Researcher: The target is a cyclophilin-like domain-containing protein from Skermanella aerolata.

Target sequence: MLAKGWQLTADLEDGAASRDFAALLPLELTLRDYHGTEKVADLPVRLSTEGAPDGTDPAIGDIAYYAPWGNIAIYYRDFGYSSGLVRLGRIEGGVSGLAGKDPVVVRIETIVTEAD

Starting antibody Fv, numbered sequentially along each chain: VH: EVQLQESGPSLVKPSQTLSLTCSVTGDSVTSNWWSWIRKFPGNKLEYMGYIWNKGSTYYHPSLKSRISITRDTSKNQYYLQLNSVTTEDTATYYCASGMGLVWGAGTTVTVSS VL: DIVLTQSPATLSVTPGDSVSLSCRASQSVYARLHWYQQKSHESPRLLIKYASELQSGIPSRFSGSGSGTDFTLSINSVETEDFGMYFCQQGKDEPYTFGGGTKLEIK

In silico complex, binder last:
Amino acid sequence: MLAKGWQLTADLEDGAASRDFAALLPLELTLRDYHGTEKVADLPVRLSTEGAPDGTDPAIGDIAYYAPWGNIAIYYRDFGYSSGLVRLGRIEGGVSGLAGKDPVVVRIETIVTEAD
Amino acid sequence: EVQLQESGPSLVKPSQTLSLTCSVTGDSVTSNWWSWIRKFPGNKLEYMGYIWNKGSTYYHPSLKSRISITRDTSKNQYYLQLNSVTTEDTATYYCASGMGLVWGAGTTVTVSS
Amino acid sequence: DIVLTQSPATLSVTPGDSVSLSCRASQSVYARLHWYQQKSHESPRLLIKYASELQSGIPSRFSGSGSGTDFTLSINSVETEDFGMYFCQQGKDEPYTFGGGTKLEIK
Repeated sequence: MLAKGWQLTADLEDGAASRDFAALLPLELTLRDYHGTEKVADLPVRLSTEGAPDGTDPAIGDIAYYAPWGNIAIYYRDFGYSSGLVRLGRIEGGVSGLAGKDPVVVRIETIVTEAD
Repeated sequence: EVQLQESGPSLVKPSQTLSLTCSVTGDSVTSNWWSWIRKFPGNKLEYMGYIWNKGSTYYHPSLKSRISITRDTSKNQYYLQLNSVTTEDTATYYCASGMGLVWGAGTTVTVSS
Repeated sequence: DIVLTQSPATLSVTPGDSVSLSCRASQSVYARLHWYQQKSHESPRLLIKYASELQSGIPSRFSGSGSGTDFTLSINSVETEDFGMYFCQQGKDEPYTFGGGTKLEIK
């Protein structure tokens, strides 16, 4: 995931929603601040939530899909348990660059794995 | 595109069970969040409940004793069942994707003798 | 339950006027406040989610503002197709609740 002036790496989980999300990459999204805890953006299609738990308690750095509105959410503060929230993956390192009210334009893409 | 359409009776007698069907096209009811919402005479909206994911449900506390939301994945439909209706259940019933992203056309149900 | 109070109940205007519709929550809903339009004989249509996010296909004359307990839907230069009912909805706490609506009608 690339943003103005910095780059973040995330690991995706291996559920149906995460596979559908990965199939959409690369994406360019405008992340908007909601509630002062997360950045959100709509996805072009809804993800399959088959097999996911009823909800999750997001942690700082989590990337999640919110089924009631069909958006992704990236958390930079703790929020609490949410029904309909499906964890997609987790950003490695800090997410402090996402804090603040200003929208952030990001490009999300898969990382090409180097052969050893 | 997601489309939703309600079907069922327009008239139900008091004490009977109201049963409605929502037919969904453009998405699968096995995934995501699917709602039932009703609008009473006088323009009062009530969020009745939802079904999502593995068939997990939520019901409005005032309806919990008599409401059931289920689905049939082979028909791509989900259902509302409301038991022991009274004239106070007269309303237009809507199915909706998510919490209100896309709404069905609505079906008006009158509870009367 | 979180109570949403919409005002005014009815707003009579001439096309071309600019209007503001109020939604007030009994406790903070943060930015989890959504706006719908429902015209006669139609289903509700989502206009704005998360207080200020205008939905695709909705004219730019619509805008939303507010957070916490006080929210406003604004329509700049009302057009004849805008007449109908407007509802707010909170999505913070179950049961999710709606306001009583504001009727926008021609003067």

Modeller: All the structures and outcomes here are computed predictions, untested by experiment.

Researcher: Do heavy-chain Asp27Arg and Ser31Thr together weaken the interaction with the target?

Modeller: Yes, the predicted interaction weakens. In CDR-H1, Asp27 forms a salt bridge with target Arg46, while Ser31 rests on target Ser48 and hydrogen-bonds to Thr49. The variant has no reliable pose. Arginine facing arginine may repel, but the changes are not separated, and the starting sequence remains the working design.

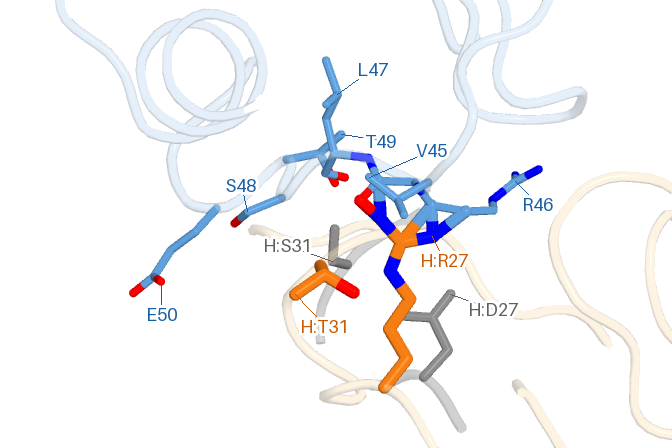
Heavy-chain Asp27Arg and Ser31Thr near target Arg46, Ser48 and Thr49, with old side chains gray, new ones orange and target residues blue. Only one of the repeated predictions is pictured each time, with dashes for its possible hydrogen bonds; some don't hold up in repeat predictions, and the text doesn't count them.

Researcher: Is the heavy-chain Gly98Pro variant a weaker or stronger partner?

Modeller: Weaker, the prediction suggests. This CDR-H3 glycine only grazes target Arg46, Ala67 and Pro68, yet with proline the complex becomes uncertain. Proline restricts the backbone and removes its amide hydrogen, which may disturb the loop.

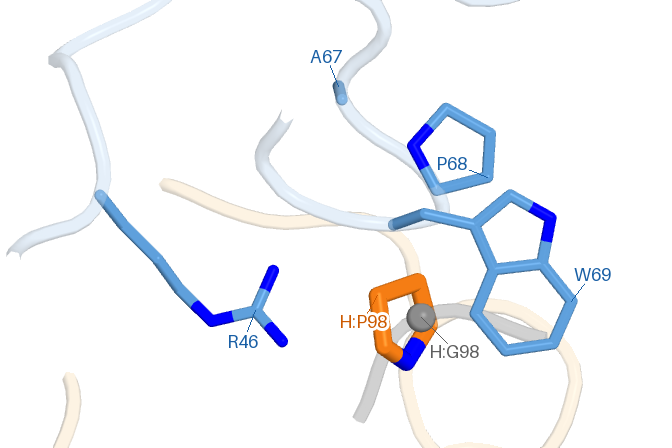
Heavy-chain Gly98Pro beside target Arg46, Ala67, Pro68 and Trp69.

Researcher: After heavy-chain Ser31Phe, does binding go down?

Modeller: No, predicted binding stays about level. Phenylalanine still lies against target Ser48 but gives up serine's hydrogen bonds to Thr49. Those bonds seem dispensable here, or the larger ring compensates. With no clear gain, the working design keeps serine.

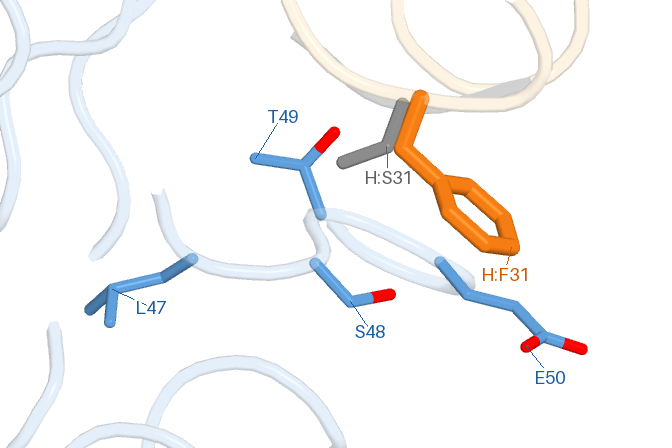
Heavy-chain Ser31Phe next to target Ser48 and Thr49.

Researcher: Do heavy-chain Ser56Asp and light-chain Arg32Tyr weaken the interaction?

Modeller: Yes, it is predicted to weaken. Ser56 in CDR-H2 hydrogen-bonds to target Asp54, and Arg32 in CDR-L1 pairs with target Glu38 and leans on Phe79. No dependable pose emerges for the variant. It puts one acid beside another and removes a salt bridge, and either could be responsible.

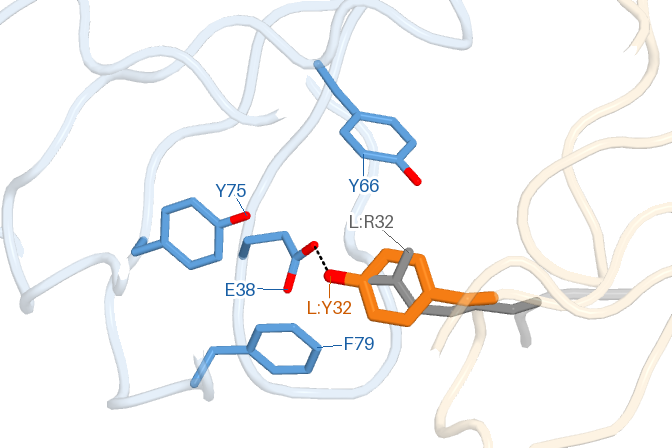
Light-chain Arg32Tyr among target Glu38, Tyr66, Tyr75 and Phe79.

Researcher: Does light-chain Glu53Asn make a weaker or stronger partner?

Modeller: A weaker one, as modelled. Glu53 in CDR-L2 hydrogen-bonds to target Tyr34 but sits near the like-charged target Asp42. Although asparagine removes that charge, the antibody can no longer be placed reliably. The bond to the tyrosine may matter more than the repulsion.

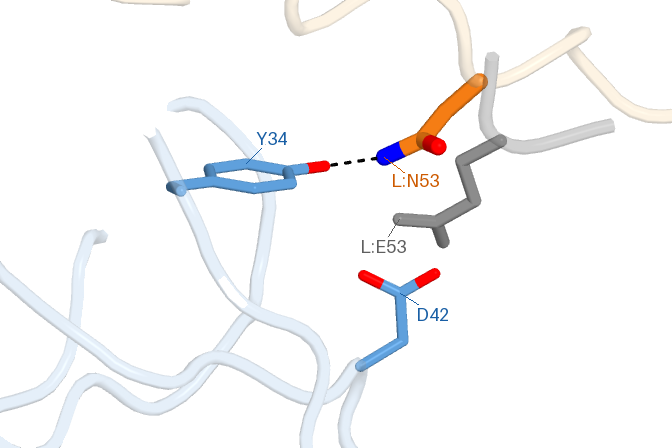
Light-chain Glu53Asn near target Tyr34 and Asp42.

Researcher: With heavy-chain Asn53Glu and Leu101Ser, does binding drop?

Modeller: No, predicted binding rises sharply, and this becomes the working design. In CDR-H2, Asn53 hydrogen-bonds to the backbone of target Ala52 and Pro53, whereas glutamate bonds to target Thr49, both side chain and backbone. In CDR-H3, Leu101 packs against target Trp69, which serine hardly reaches.

Other heavy-chain contacts shift too. Lys54 takes up target Ala52, Asn32 trades its bonds to target Leu47 and Thr49 for one to Arg46, and Asp27 loses its salt bridge. The interface may be settling into a better fit, though neither change can be credited alone.

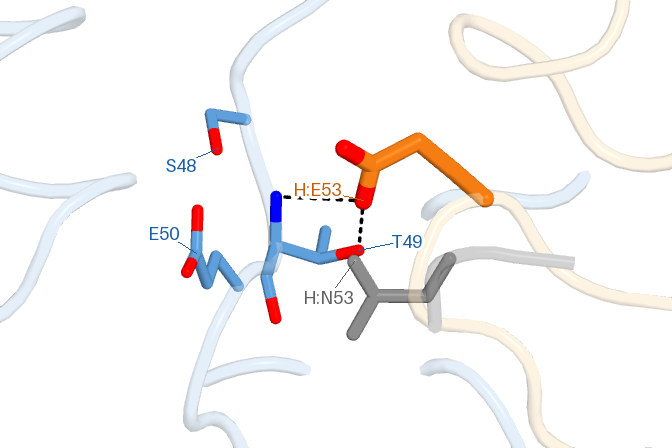
Heavy-chain Asn53Glu by target Ser48, Thr49 and Glu50, with the old binder laid onto the new pose.

Researcher: Does light-chain Lys92Pro weaken the interaction?

Modeller: Yes, the modelled interaction is much weaker. Lys92 in CDR-L3 lies against target Phe79, and with proline there is no trustworthy pose. Lysine's long hydrocarbon stem can cover an aromatic ring, while proline offers less reach and may reshape the loop.

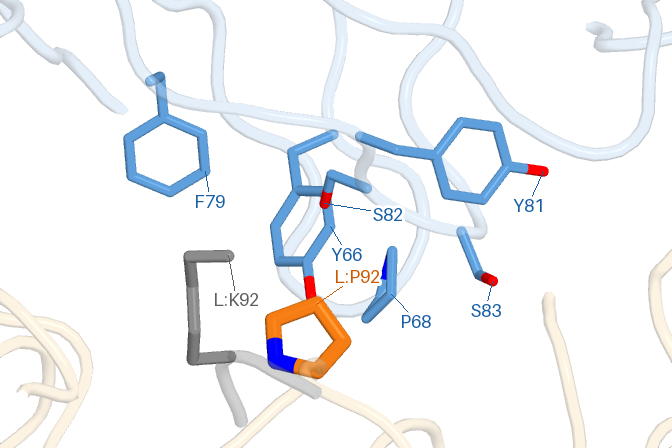
Light-chain Lys92Pro laid onto the earlier pose, near target Tyr66, Phe79 and Tyr81.

Researcher: Is the light-chain Lys92Tyr variant a weaker or stronger partner?

Modeller: Far weaker, by prediction. Tyrosine could in principle stack on target Phe79 in place of lysine, but the docking becomes uncertain. Since a residue with an ordinary backbone also fares poorly, proline's rigidity is unlikely to be the whole story at this position.

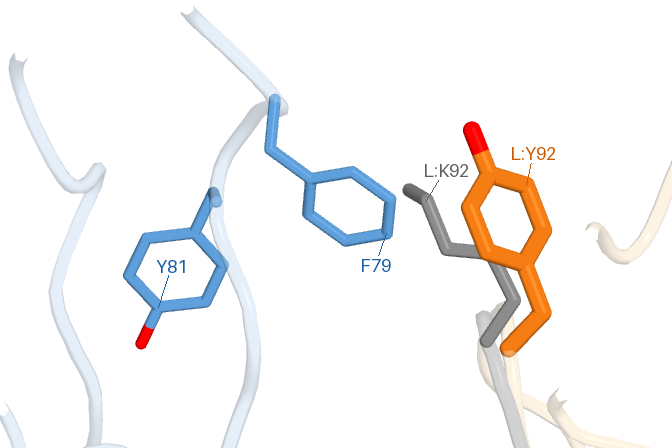
Light-chain Lys92Tyr beside target Phe79 and Tyr81.

Researcher: After heavy-chain Trp52Gln and light-chain Lys49Ile, does binding fall?

Modeller: Yes, predicted binding falls steeply. Trp52 in CDR-H2 spreads over target Thr49, Asp54, Ala67, Gly84 and Val86, and hydrogen-bonds to that threonine. Framework Lys49 forms a salt bridge with target Asp42 and touches Trp69. The variant lacks a settled pose. Glutamine cannot cover the same surface and isoleucine cannot pair with an acid, so both are plausible causes.

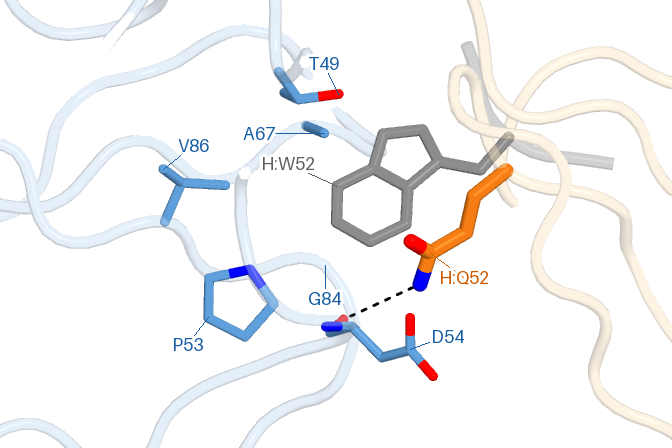
Heavy-chain Trp52Gln amid target Thr49, Asp54, Ala67, Gly84 and Val86.

Researcher: Do heavy-chain Asn32Arg and light-chain Gly91Leu weaken the interaction?

Modeller: Yes, greatly, according to the prediction. Asn32 in CDR-H1 rests on target Arg46 and hydrogen-bonds to it, while the backbone of Gly91 in CDR-L3 bonds to target Tyr66. No convincing complex forms with the changes. Arginine may be repelled, or leucine may crowd a close backbone approach.

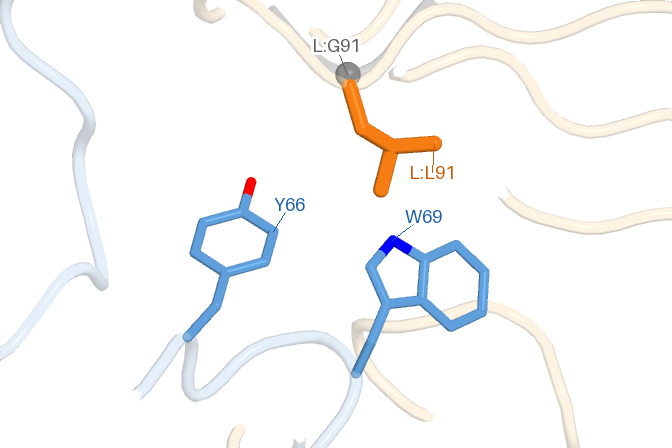
Light-chain Gly91Leu laid onto the earlier pose, near target Tyr66 and Trp69.

Researcher: Does light-chain Lys92Arg give a weaker or stronger partner?

Modeller: Much weaker, it appears from the modelling. Arginine keeps the positive charge and a long stem, yet the pose is again unreliable. Lysine's contact with target Phe79 does not explain such selectivity. Its slim, flexible shape may suit the site better than any of these replacements.

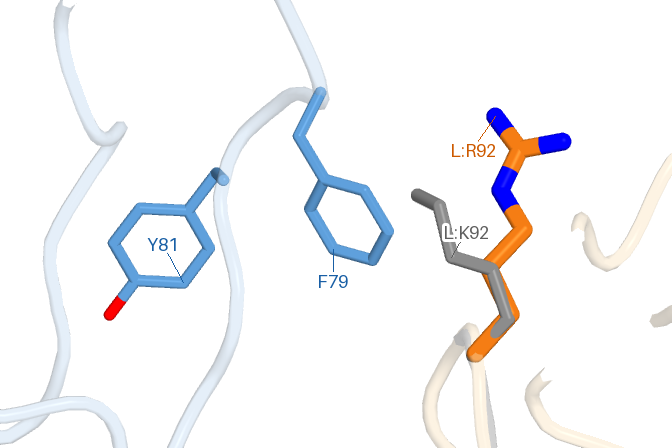
Light-chain Lys92Arg laid onto the earlier pose, beside target Phe79 and Tyr81.

Researcher: With light-chain Tyr30Lys and His34Leu, does binding go down?

Modeller: Yes, it is predicted to go down a long way. In CDR-L1, Tyr30 packs against target His35, Thr37 and Phe79 and bonds to the Phe79 backbone. His34 touches target Trp69 and hydrogen-bonds to it. The variant cannot be positioned with confidence. Each change removes a ring that combines packing with polar bonding, so their shares of the loss are unknown.

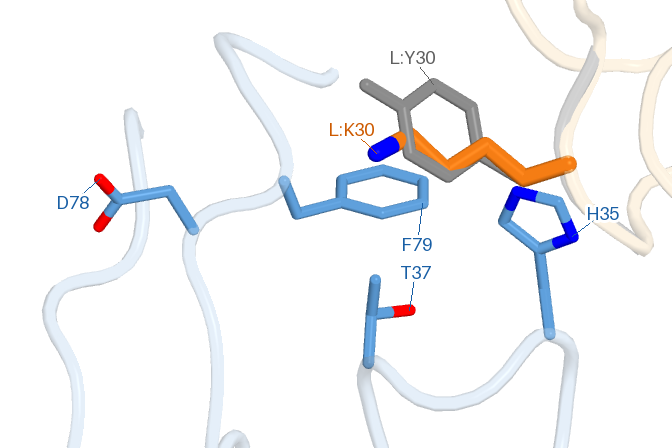
Light-chain Tyr30Lys laid onto the earlier pose, near target His35, Thr37 and Phe79.

Researcher: Does heavy-chain Ser56Lys weaken the interaction?

Modeller: No, the predicted interaction tightens, and lysine joins the working design. Serine's hydrogen bond to target Asp54 gives way to packing against the same residue. No salt bridge appears for Lys56, but a positive charge near that acid probably helps. This also fits the loss seen when aspartate was here, though that variant carried another change.

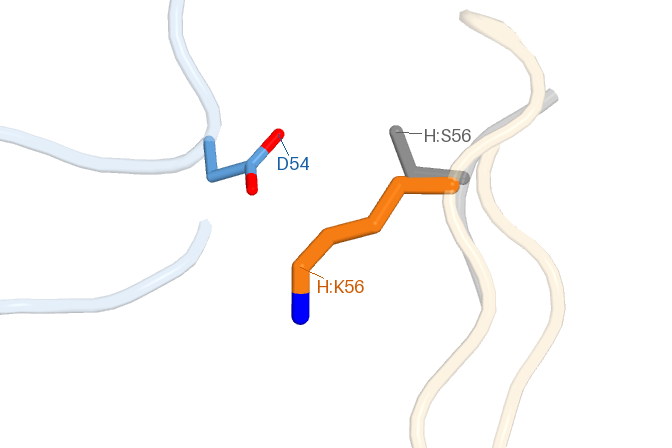
Heavy-chain Ser56Lys next to target Asp54.

Researcher: Is the light-chain Glu53Leu variant a weaker or stronger partner?

Modeller: Far weaker in the prediction. Leucine removes the like charge near target Asp42 but cannot hydrogen-bond to target Tyr34, and no firm pose remains. Taken with asparagine, this suggests that the site needs glutamate's reach or its strongly accepting carboxylate.

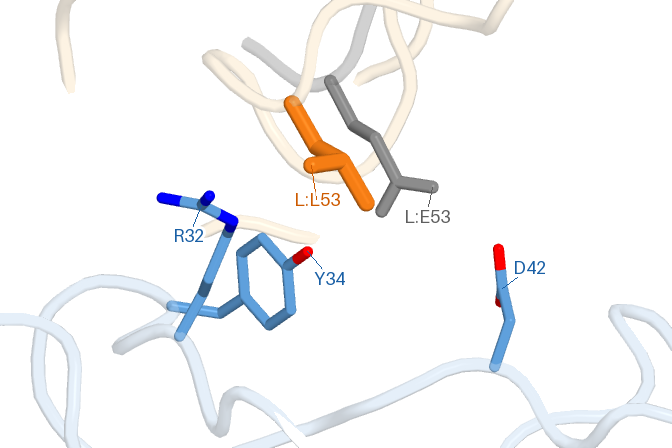
Light-chain Glu53Leu near target Arg32, Tyr34 and Asp42.

Researcher: After light-chain Ala31Tyr and Tyr50Met, does binding decrease?

Modeller: Yes, computed binding decreases greatly. Ala31 in CDR-L1 sits against target Tyr34. Tyr50 in CDR-L2 packs on target Tyr34, Trp69 and Asn71 and hydrogen-bonds to the asparagine. The variant's placement is uncertain. Tyrosine may be too large for alanine's spot, and methionine lacks both ring and hydroxyl, but neither is tested alone.

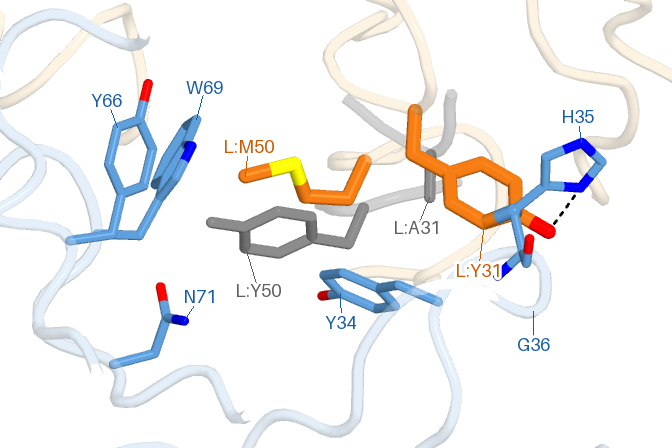
Light-chain Ala31Tyr and Tyr50Met around target Tyr34, Trp69 and Asn71.

Researcher: Do heavy-chain Ser31Met and Ser101Val weaken the interaction?

Modeller: Yes, the predicted weakening is large. Ser31's backbone bond to target Arg46 is replaced by methionine packing on target Ser48, and valine presses on target Trp69 where serine only brushes it. Despite some gains elsewhere, heavy-chain Lys54 loses its salt bridge to target Asp54 and its contact with Ala52, and light-chain Tyr30 loses its bond to target Phe79.

Phenylalanine was tolerated at heavy-chain 31 in the starting design, and the earlier large gain included shrinking heavy-chain 101. That casts some suspicion on valine without isolating it.

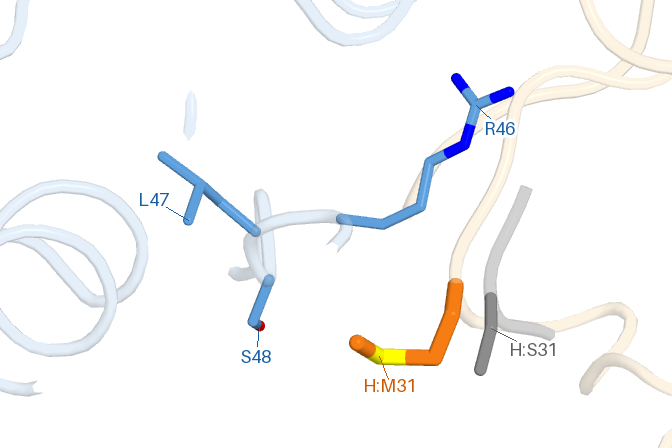
Heavy-chain Ser31Met beside target Arg46, Leu47 and Ser48.

Researcher: Does heavy-chain Gly100Arg make a weaker or stronger partner?

Modeller: Much weaker, as predicted. Gly100 in CDR-H3 makes only glancing contact with target Trp69, and arginine leaves the complex poorly defined. So slight a contact explains little. The loop may need glycine's flexibility or have no room for a long side chain.

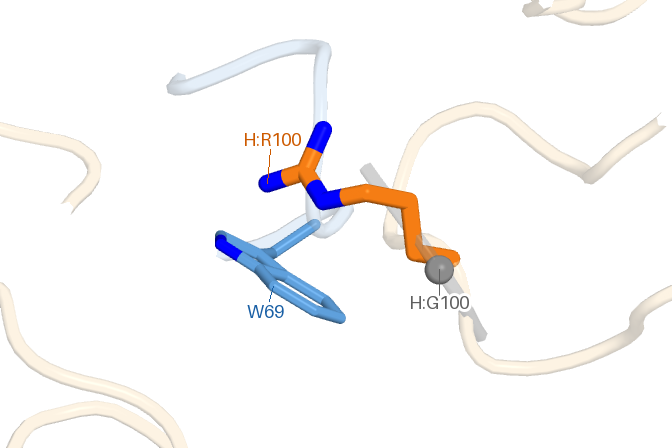
Heavy-chain Gly100Arg laid onto the earlier pose, near target Trp69.

Researcher: With heavy-chain Gly98Ser and light-chain Asp93Tyr, does binding go down?

Modeller: No, predicted binding goes up, and both enter the working design. Where glycine just skims target Pro68, serine hydrogen-bonds to its backbone and to target Arg46, and packs against Trp69. Light-chain 93, in CDR-L3, has no persistent target contact with either residue. However, its neighbour Lys92 gains bonds to the backbone of target Phe79 and Tyr81, while heavy-chain Lys54 gains one to target Pro53 and loses its packing on Ala52. Serine offers the more direct explanation, but tyrosine could help by reshaping its loop.

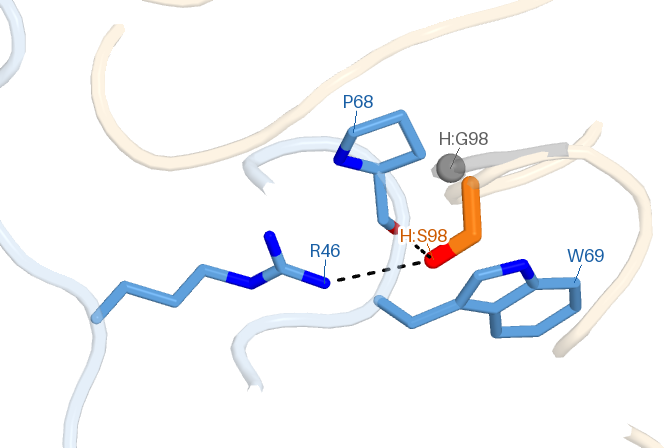
Heavy-chain Gly98Ser among target Arg46, Pro68 and Trp69.

Researcher: Which design is best overall?

Modeller: That one, carrying heavy-chain Asn53Glu, Ser56Lys, Gly98Ser and Leu101Ser with light-chain Asp93Tyr. It is predicted to bind far better than the start, with a confidently modelled interface.

Its sequence is: VH: EVQLQESGPSLVKPSQTLSLTCSVTGDSVTSNWWSWIRKFPGNKLEYMGYIWEKGKTYYHPSLKSRISITRDTSKNQYYLQLNSVTTEDTATYYCASSMGSVWGAGTTVTVSS VL: DIVLTQSPATLSVTPGDSVSLSCRASQSVYARLHWYQQKSHESPRLLIKYASELQSGIPSRFSGSGSGTDFTLSINSVETEDFGMYFCQQGKYEPYTFGGGTKLEIK

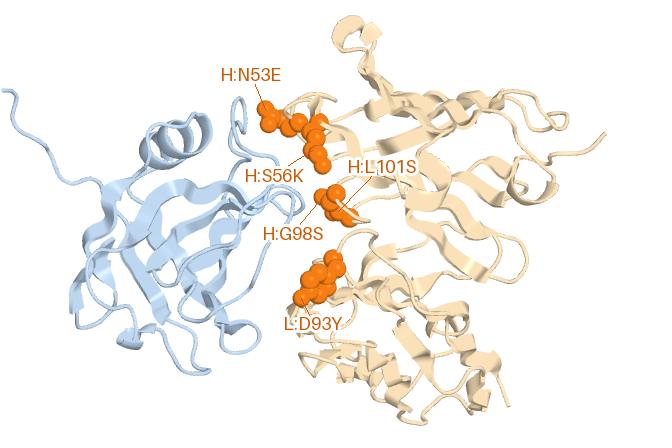
The whole final complex, with the target pale blue, the binder pale orange and side chains that differ from the start as orange spheres.

Researcher: What does this target want from a binder?

Modeller: The predictions favor aromatic packing supported by well-placed polar groups. On the heavy chain, Trp33 and Trp52 cover the surface around target Ala67 and Gly84, Glu53 bonds to target Thr49, and Lys54 and Lys56 bring positive charge to target Asp54. Modest polar side chains, heavy-chain Asn32 and Ser98, meet target Arg46. Target Trp69 is enclosed by heavy-chain Met99 and light-chain His34, Leu46, Lys49 and Tyr50, with small residues favored at heavy-chain 100 and possibly 101.

On the light chain, the predictions favor keeping Tyr30, Arg32 and Lys92 around target Phe79, Lys49 opposite target Asp42, and Glu53 bonded to target Tyr34. They argue against replacing light-chain Lys92, even with arginine, and against neutralizing Glu53 just because an acid is nearby. Proline or bulk at the interface glycines also looks unfavorable, as do new like charges facing target Arg46 or Asp54, although the evidence on those charges comes from paired changes.